The target was an HTH hxlR-type domain-containing protein from Gammaproteobacteria.

Target sequence: MDLVLIIVWQLSQGSATFRELQQRCEKISPSLLNTRLKELKALKLVESTPNGYQLTVTGQALFSIVAPLEEWSYKWASQIKKDNV

Starting nanobody, numbered sequentially along the chain: QVQLVESGGGLVQAGGSLRLSCAASGFTFSDYNMHWYRQAPGKEREWVAAISSSGSDTHYADSVKGRFTISRDNAKNTVYLQMNSLKPEDTAVYYCNVNVKRKGEPGRKYWGQGTQVTVSA

In silico complex, binder last:
């Protein structure tokens, strides 16, 4: 599953700090996570708050459009990753 | 303790209007984006609208765009959904939603109890 979609999915469940996102997005490098968060902020899909990152209203609207299509794919991809060595 | 209480639902004929309210407490309302969702019987909960913490940005699902208006009053800790030109397919339980993150805790989604909207042909 694309890391960008994983970050958006995690933030749709609630805001999170960098460290919380790193823990929830297992095996992600800090530099890759930082790069993706900067990209999402530049696209105005994610914003920083004193308590962590969250979706903007634009980011939530995008998530709500794609979530029905991606929910099956995310679950499938997570199952494949869990089963692979 | 975060609490969201929806009101304003009811029975209305197609073409009619309703205004939903969601009273919020237990968090700094003006710091958070607010959302409306709905769930029809036997269907998954679907997103309807979102409004930014200041009220300056809004977004809508395509199915309601042009008919529904989300607004907020930060002095009253209340978010509203004005529903015009209602259709039978708008029949659902409508939920207010907020994602709250407190220092040192994971962020959480909170939901109200919901308010029933029924649109008759």
């Amino acid at each position: 599953m694309d890391l960008v979609l994983i970050i958006v999915w995690q933030l749709s469940q609630g805001s999170a700090t960098f460290r919380e996102l790193q823990q929830r997005c297992e095996k992600i490098s800090p530099s890759l996570l930082n790069t993706r968060l900067k990209e999402l902020k530049a696209l105005k899909l994610v914003e920083s708050t004193p308590n962590g990152y969250q979706l903007t209203v634009t980011g939530q609207a995008l998530f709500s459009i794609v979530a029905p299509l991606e929910e099956w794919s995310y679950k499938w991809a997570s199952q494949i990753k869990k089963d692979n060595v | 303790q975060v609490q969201l209480v929806e009101s304003g639902g009811g029975l209305v004929q197609a073409g009619g209007s309703l205004r939903l309210s969601c009273a919020a407490s237990g968090f700094t309302f003006s710091d958070y984006n607010m959302h409306w969702y709905r769930q029809a019987p036997g269907k998954e909960r679907e997103w309807v609208a979102a409004i930014s913490s200041s009220g300056s940005d809004t977004h809508y699902a395509d199915s309601v765009k042009g008919r529904f208006t989300i607004s907020r009053d930060n002095a009253k800790n209340t978010v509203y959904l004005q529903m015009n030109s209602l259709k039978p397919e708008d029949t659902a339980v409508y939920y207010c939603n907020v994602n709250v993150k407190r220092k040192g805790e994971p962020g959480r989604k909170y939901w109200g109890q919901g308010t029933q909207v029924t649109v008759s042909a």

Every structure and binding effect described here was predicted by computation, and none was measured.

The first design changed the binder at A50M+N99K, in CDR2 and CDR3. The starting nanobody had no reliable placement on the target, so neither old residue had known partners. With these changes engineered in, the target was predicted to find it a looser partner. The longer side chains brought no clear binding mode, and the start remained the running best.

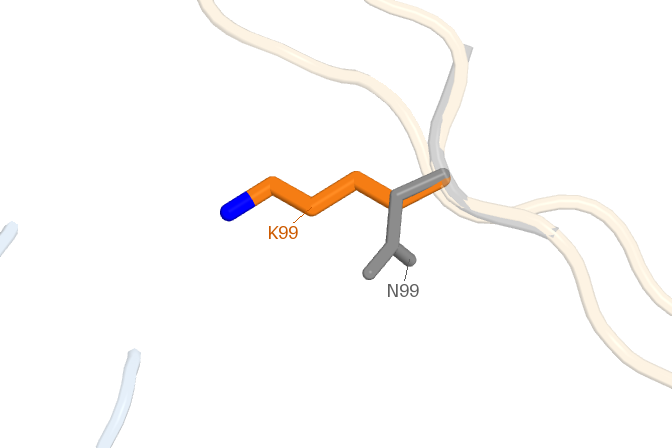
N99K with the old binder overlaid on the new pose and no target residue near enough to draw; close-ups show old side chains in gray, new ones in orange and target residues in blue. In every panel, a dashed line is a polar contact in that particular model; the text counts only contacts that most of the models share.

P106S+G107S replaced two CDR3 residues with no assignable contacts. This made little difference to predicted binding. Proline and glycine both shape a loop's backbone, but serines left the placement just as uncertain and were not kept.

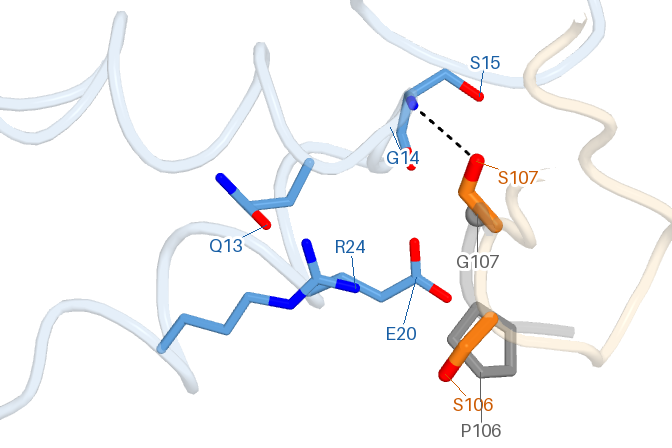
P106S+G107S, with target Q13, G14, S15, E20 and R24.

N33M+K101T changed CDR1 and CDR3, again at residues without known partners. This form was predicted to grip the target less tightly. It gave up an amide and a positive charge, though no dependable model showed whether either mattered.

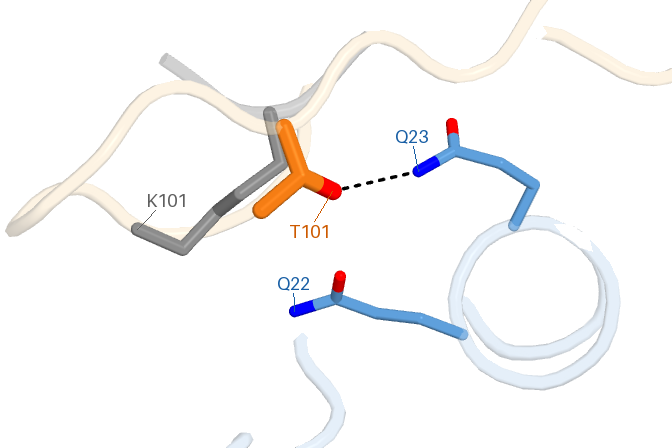
K101T near target Q22 and Q23, with the old binder overlaid on the new pose.

S52E+K101R added an acid to CDR2 and swapped one base for another in CDR3, where neither old residue had established contacts. The computed verdict was a loss. The binder still had no settled position from which to read a cause.

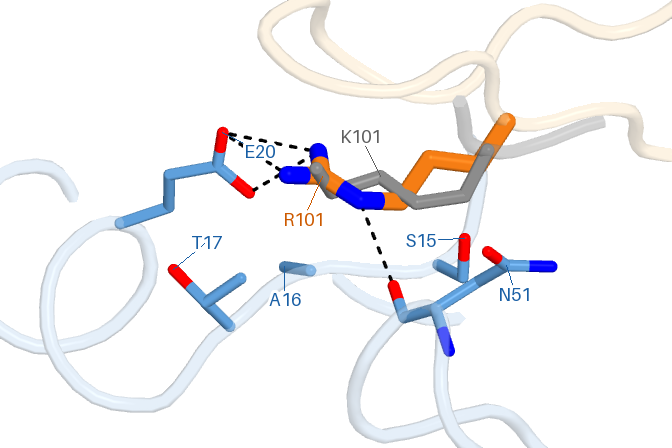
K101R, with target S15, A16, T17, E20 and N51.

K103Y+P106V put an aromatic ring and a branched side chain at two CDR3 positions with unknown partners. The target was expected to find this a looser binder. The extra hydrophobic surface produced no convincing interface.

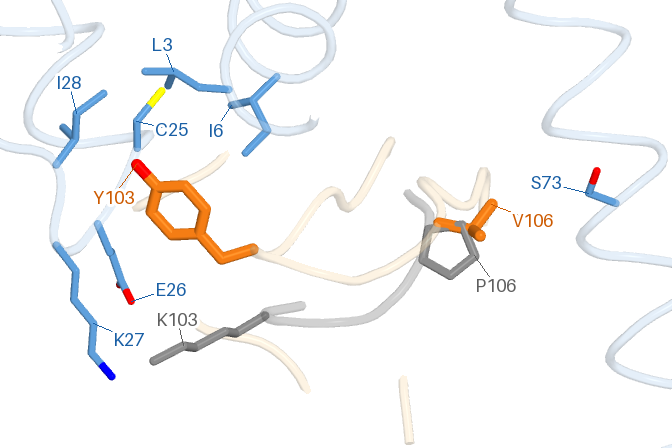
K103Y+P106V near target L3, I6, C25, E26, K27, I28 and S73, with the old binder overlaid on the new pose.

K101S+K109S removed two CDR3 lysines, neither yet tied to any target residue. That was predicted to impair binding. Serine has neither lysine's reach nor its charge, but the docking was too uncertain to test that explanation.

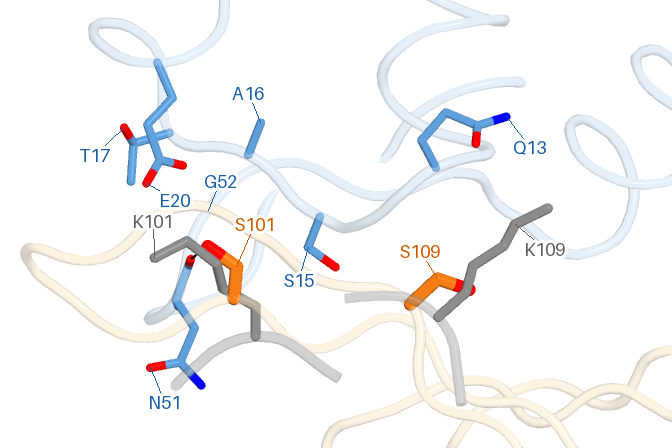
K101S+K109S, with target Q13, S15, A16, T17, E20, N51 and G52.

S52D+D57L effectively moved an acid within CDR2 and added a leucine, at positions with no defined contacts. The modelled grip was weaker, and again there was no trustworthy interface to explain it.

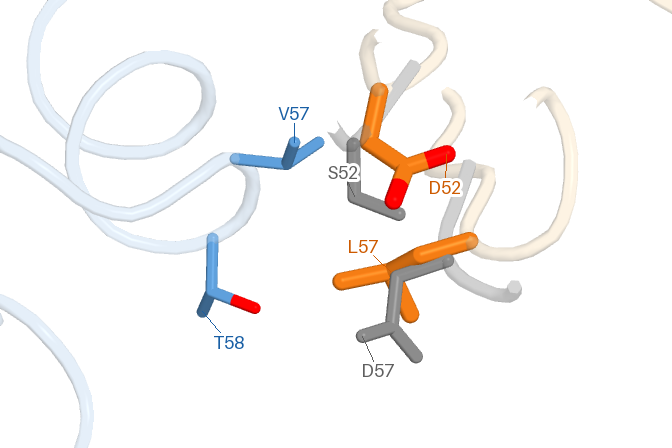
S52D+D57L, with target V57 and T58.

A50V+R108S enlarged a CDR2 alanine and shortened a CDR3 arginine, both without identified partners. The predicted verdict was a loss. The placement stayed unresolved, leaving the cause open.

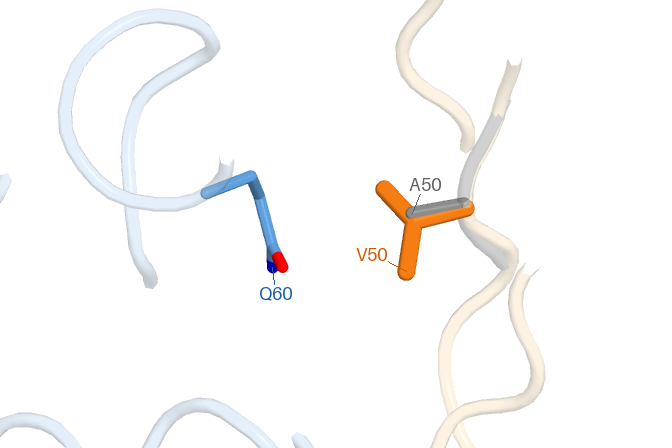
A50V near target Q60, with the old binder overlaid on the new pose.

N99W+P106Q replaced two CDR3 residues whose contacts were likewise unknown. The result was a looser partner in the prediction. Tryptophan can anchor an interface, but no credible site for it emerged, and the starting sequence was still the running best.

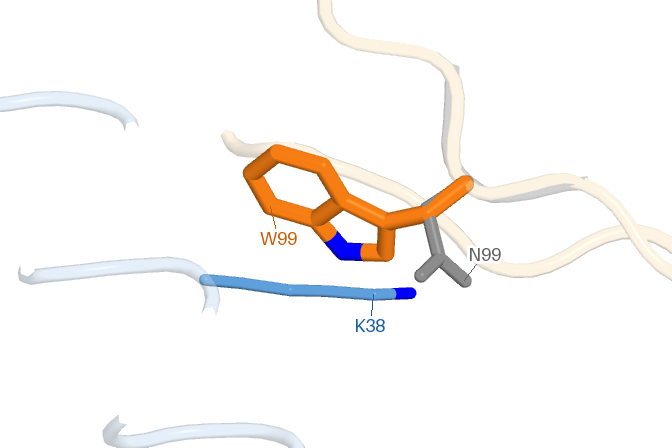
N99W near target K38, with the old binder overlaid on the new pose.

I51Y+H59V changed two CDR2 residues that had no assignable contacts. This was predicted to improve binding by a large margin, and the nanobody now had a confident position on the target. Binder V59 packed against V57 on a target helix, while binder Y51 only grazed that residue. Valine against valine is a natural hydrophobic match, so position 59 looked the likelier contributor, although the changes were not separated. Both went into the running best.

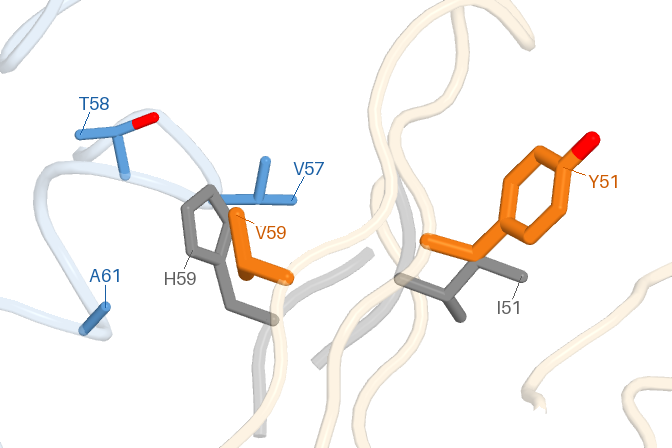
I51Y+H59V, with target V57, T58 and A61.

H35D+S52T+R102W touched all three CDRs. Binder H35 had rested on target Q60, S52 had rested on target V57, and R102 had brushed target N51. This form was predicted to grip far less tightly, and it lost its defined placement. Aspartate may have been a poor substitute for the ring against Q60, or threonine's extra methyl may have crowded V57. The bulky tryptophan could also have contributed.

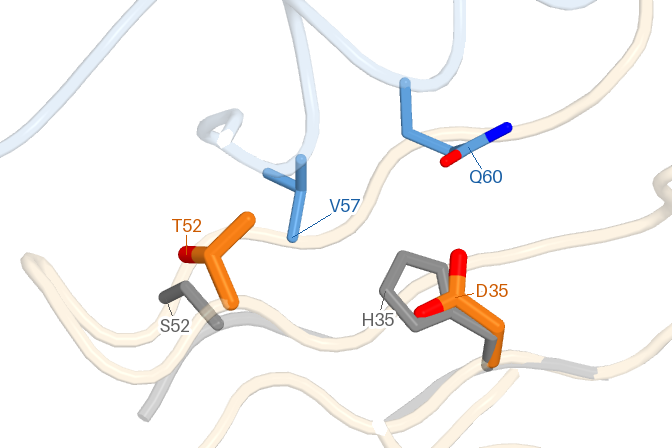
H35D+S52T near target V57 and Q60, with the variant overlaid on the earlier design's pose.

N99D+V100I+K101L rewrote a stretch of CDR3. Binder N99 had packed on target G14, and V100 had no consistent contact. K101 had lain against target S15, A16 and N51, forming a salt bridge to E20 and a backbone hydrogen bond to N51. The computed verdict was a gain, and this became the running best.

Binder D99 now packed on target G14 and S15 and hydrogen-bonded to both the backbone and side chain of S15, which I100 touched lightly. L101 gave up the salt bridge but kept lysine's other contacts and added target G52. A carboxylate is a good acceptor for backbone NH and serine hydroxyl groups, and leucine can cover much the same surface as lysine's hydrocarbon stem. Together, these effects plausibly outweighed the lost charge pair.

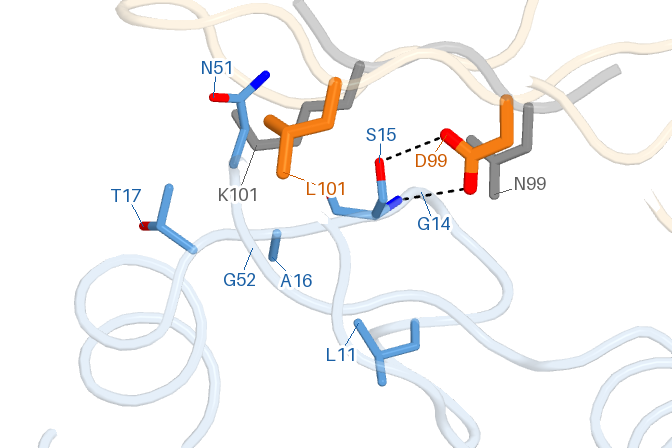
N99D+K101L, with target L11, G14, S15, A16, T17, N51 and G52.

S52M+L101S lengthened the binder serine against target V57 and shortened the leucine that spanned the target's S15 and N51 loops. The target was predicted to find this a far looser partner, and no reliable placement survived. Crowding at one patch or lost packing at the other could have been responsible.

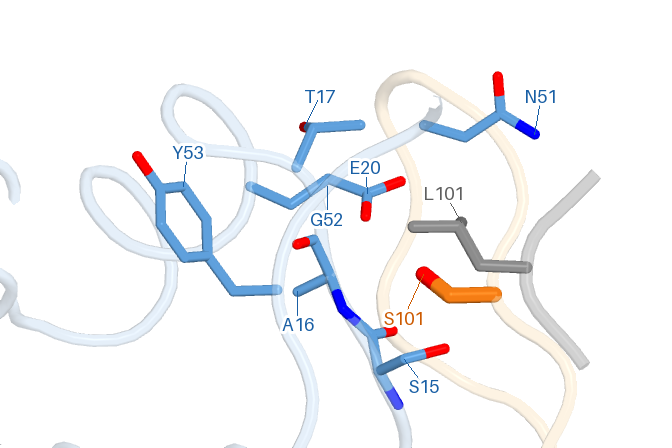
L101S near target S15, A16, T17, E20, N51, G52 and Y53, with the variant overlaid on the earlier design's pose.

Y51L+S52Y changed neighbouring CDR2 residues, the first just grazing target V57 and the second packed against it. This was expected to impair binding severely, and the docking became uncertain. A tyrosine ring may not have fitted where serine sat, though losing binder Y51 could also have altered the loop.

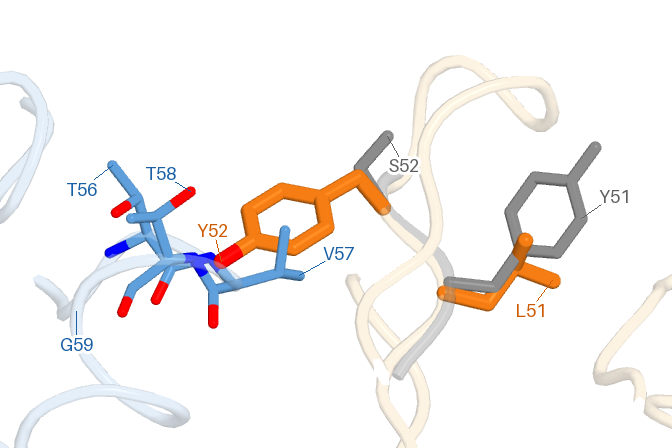
Y51L+S52Y near target T56, V57, T58 and G59, with the variant overlaid on the earlier design's pose.

L101Y+K109R changed two CDR3 contacts. Binder L101 had packed on target S15, A16, N51 and G52, while K109 had hydrogen-bonded to the backbone of target S12 and packed on Q13. The predicted grip was far weaker. R109 preserved the lysine's contacts and added target G14, but Y101 lay against target T49, P50 and Q54, without the backbone hydrogen bond to N51. That shift pointed to tyrosine as the likelier problem, perhaps because its rigid ring could not occupy leucine's place.

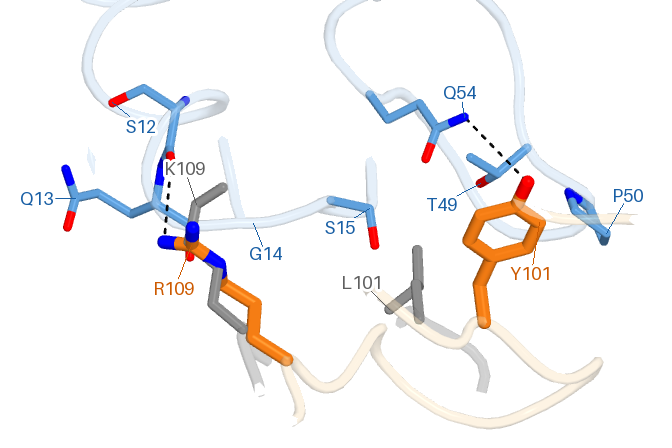
L101Y+K109R, with target S12, Q13, G14, S15, T49, P50 and Q54.

S52F+K103S replaced the binder serine against target V57 and a lysine that only skimmed target N51. The computed verdict was a large loss, with no dependable placement. Since K103 had made so little contact, phenylalanine was the stronger suspect. Every replacement of binder S52 so far had fared worse, which suggested tight space, although each had come with other changes.

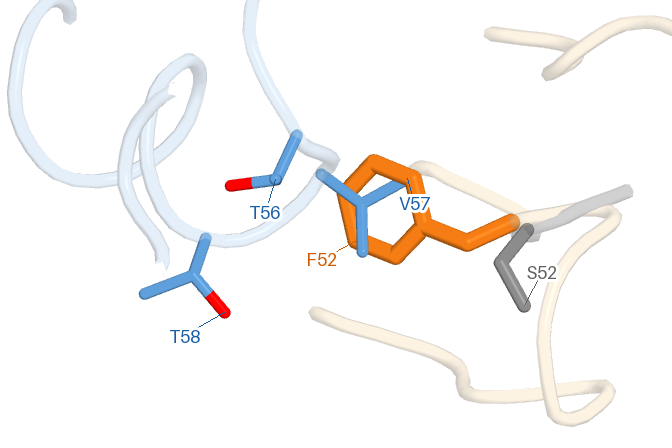
S52F near target T56, V57 and T58, with the variant overlaid on the earlier design's pose.

D99N+L101A+K103R altered the binder's hydrogen-bond partner for target S15, its leucine between the two target loops, and its light contact with target N51. The target was expected to find this a much looser partner, and the binding mode dissolved. Asparagine had been compatible with a confident placement earlier, so I suspected the packing lost with alanine, perhaps compounded by weaker hydrogen bonding at position 99.

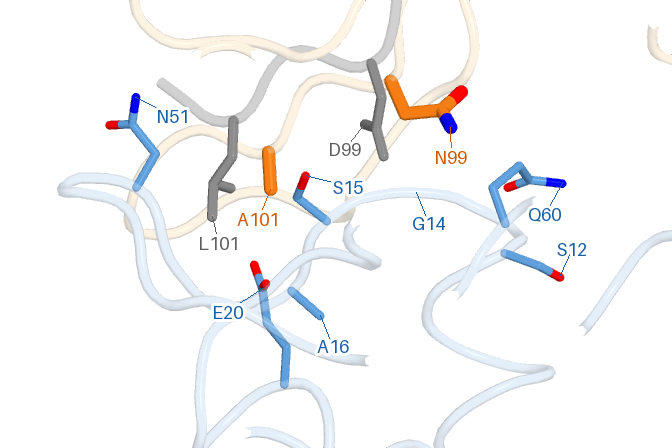
D99N+L101A, with target S12, G14, S15, A16, E20, N51 and Q60.

Y32H+S53K changed a CDR1 and a CDR2 residue, neither in steady contact with the target. This was predicted to improve binding, and both changes joined the running best. Binder K53 formed a salt bridge with E47 on a target strand, H32 remained without a stable partner, and V59 gained packing on target A61. Lysine could reach an acid that serine had left unused, which was the most direct explanation, though an indirect effect of H32 was not excluded.

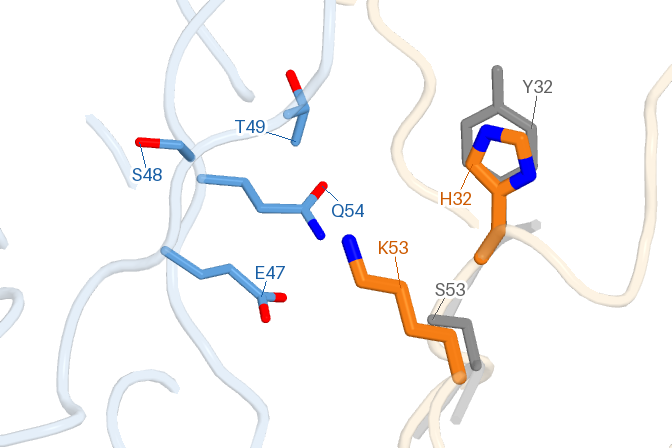
Y32H+S53K, with target E47, S48, T49 and Q54.

V59H+D99N+I100V restored three starting residues. Binder V59 had packed on target V57 and A61, D99 had hydrogen-bonded to target S15, and I100 had lightly touched S15. This form was predicted to grip far less tightly and had no clear placement. N99 and V100 had both been present when a confident placement first appeared, so the return of the larger, more polar histidine at 59 was the likeliest cause, though it was not isolated.

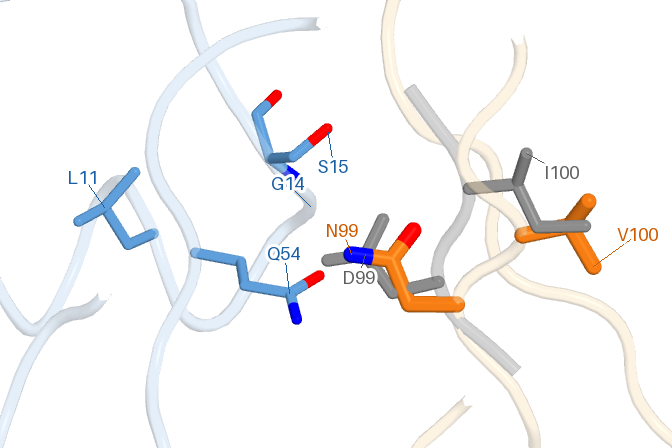
D99N+I100V, with target L11, G14, S15 and Q54.

The best design overall carried Y32H+I51Y+S53K+H59V+N99D+V100I+K101L. It was predicted to bind far better than the start, with a moderately confident interface.

Final sequence: QVQLVESGGGLVQAGGSLRLSCAASGFTFSDHNMHWYRQAPGKEREWVAAYSKSGSDTVYADSVKGRFTISRDNAKNTVYLQMNSLKPEDTAVYYCNVDILRKGEPGRKYWGQGTQVTVSA

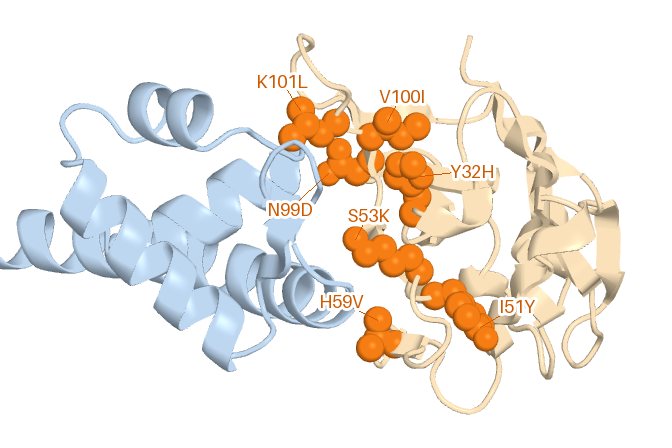
The final complex, with the target pale blue, the binder pale orange and side chains that differ from the start as orange spheres.

For this target, the predictions favored compact side chains around its helical V57: binder A50, S52 and V59, with V59 also reaching target A61. Binder H35 and framework W47 covered target Q60, and W47 extended to A61 and S64. Beside that patch, target E47 took a salt bridge from binder K53 and a hydrogen bond from N33, which also packed on V57.

In CDR3, the models favored aspartate at 99 to accept hydrogen bonds from target S15, and leucine at 101 to pack across the S15 and N51 loops. A long basic side chain at 109 reached the backbone of target S12. The salt bridge to target E20 appeared dispensable.

The predictions argued against enlarging binder S52, returning histidine to 59, or putting a very small residue or tyrosine at 101. Because every design combined changes, these preferences for individual positions remained inferences.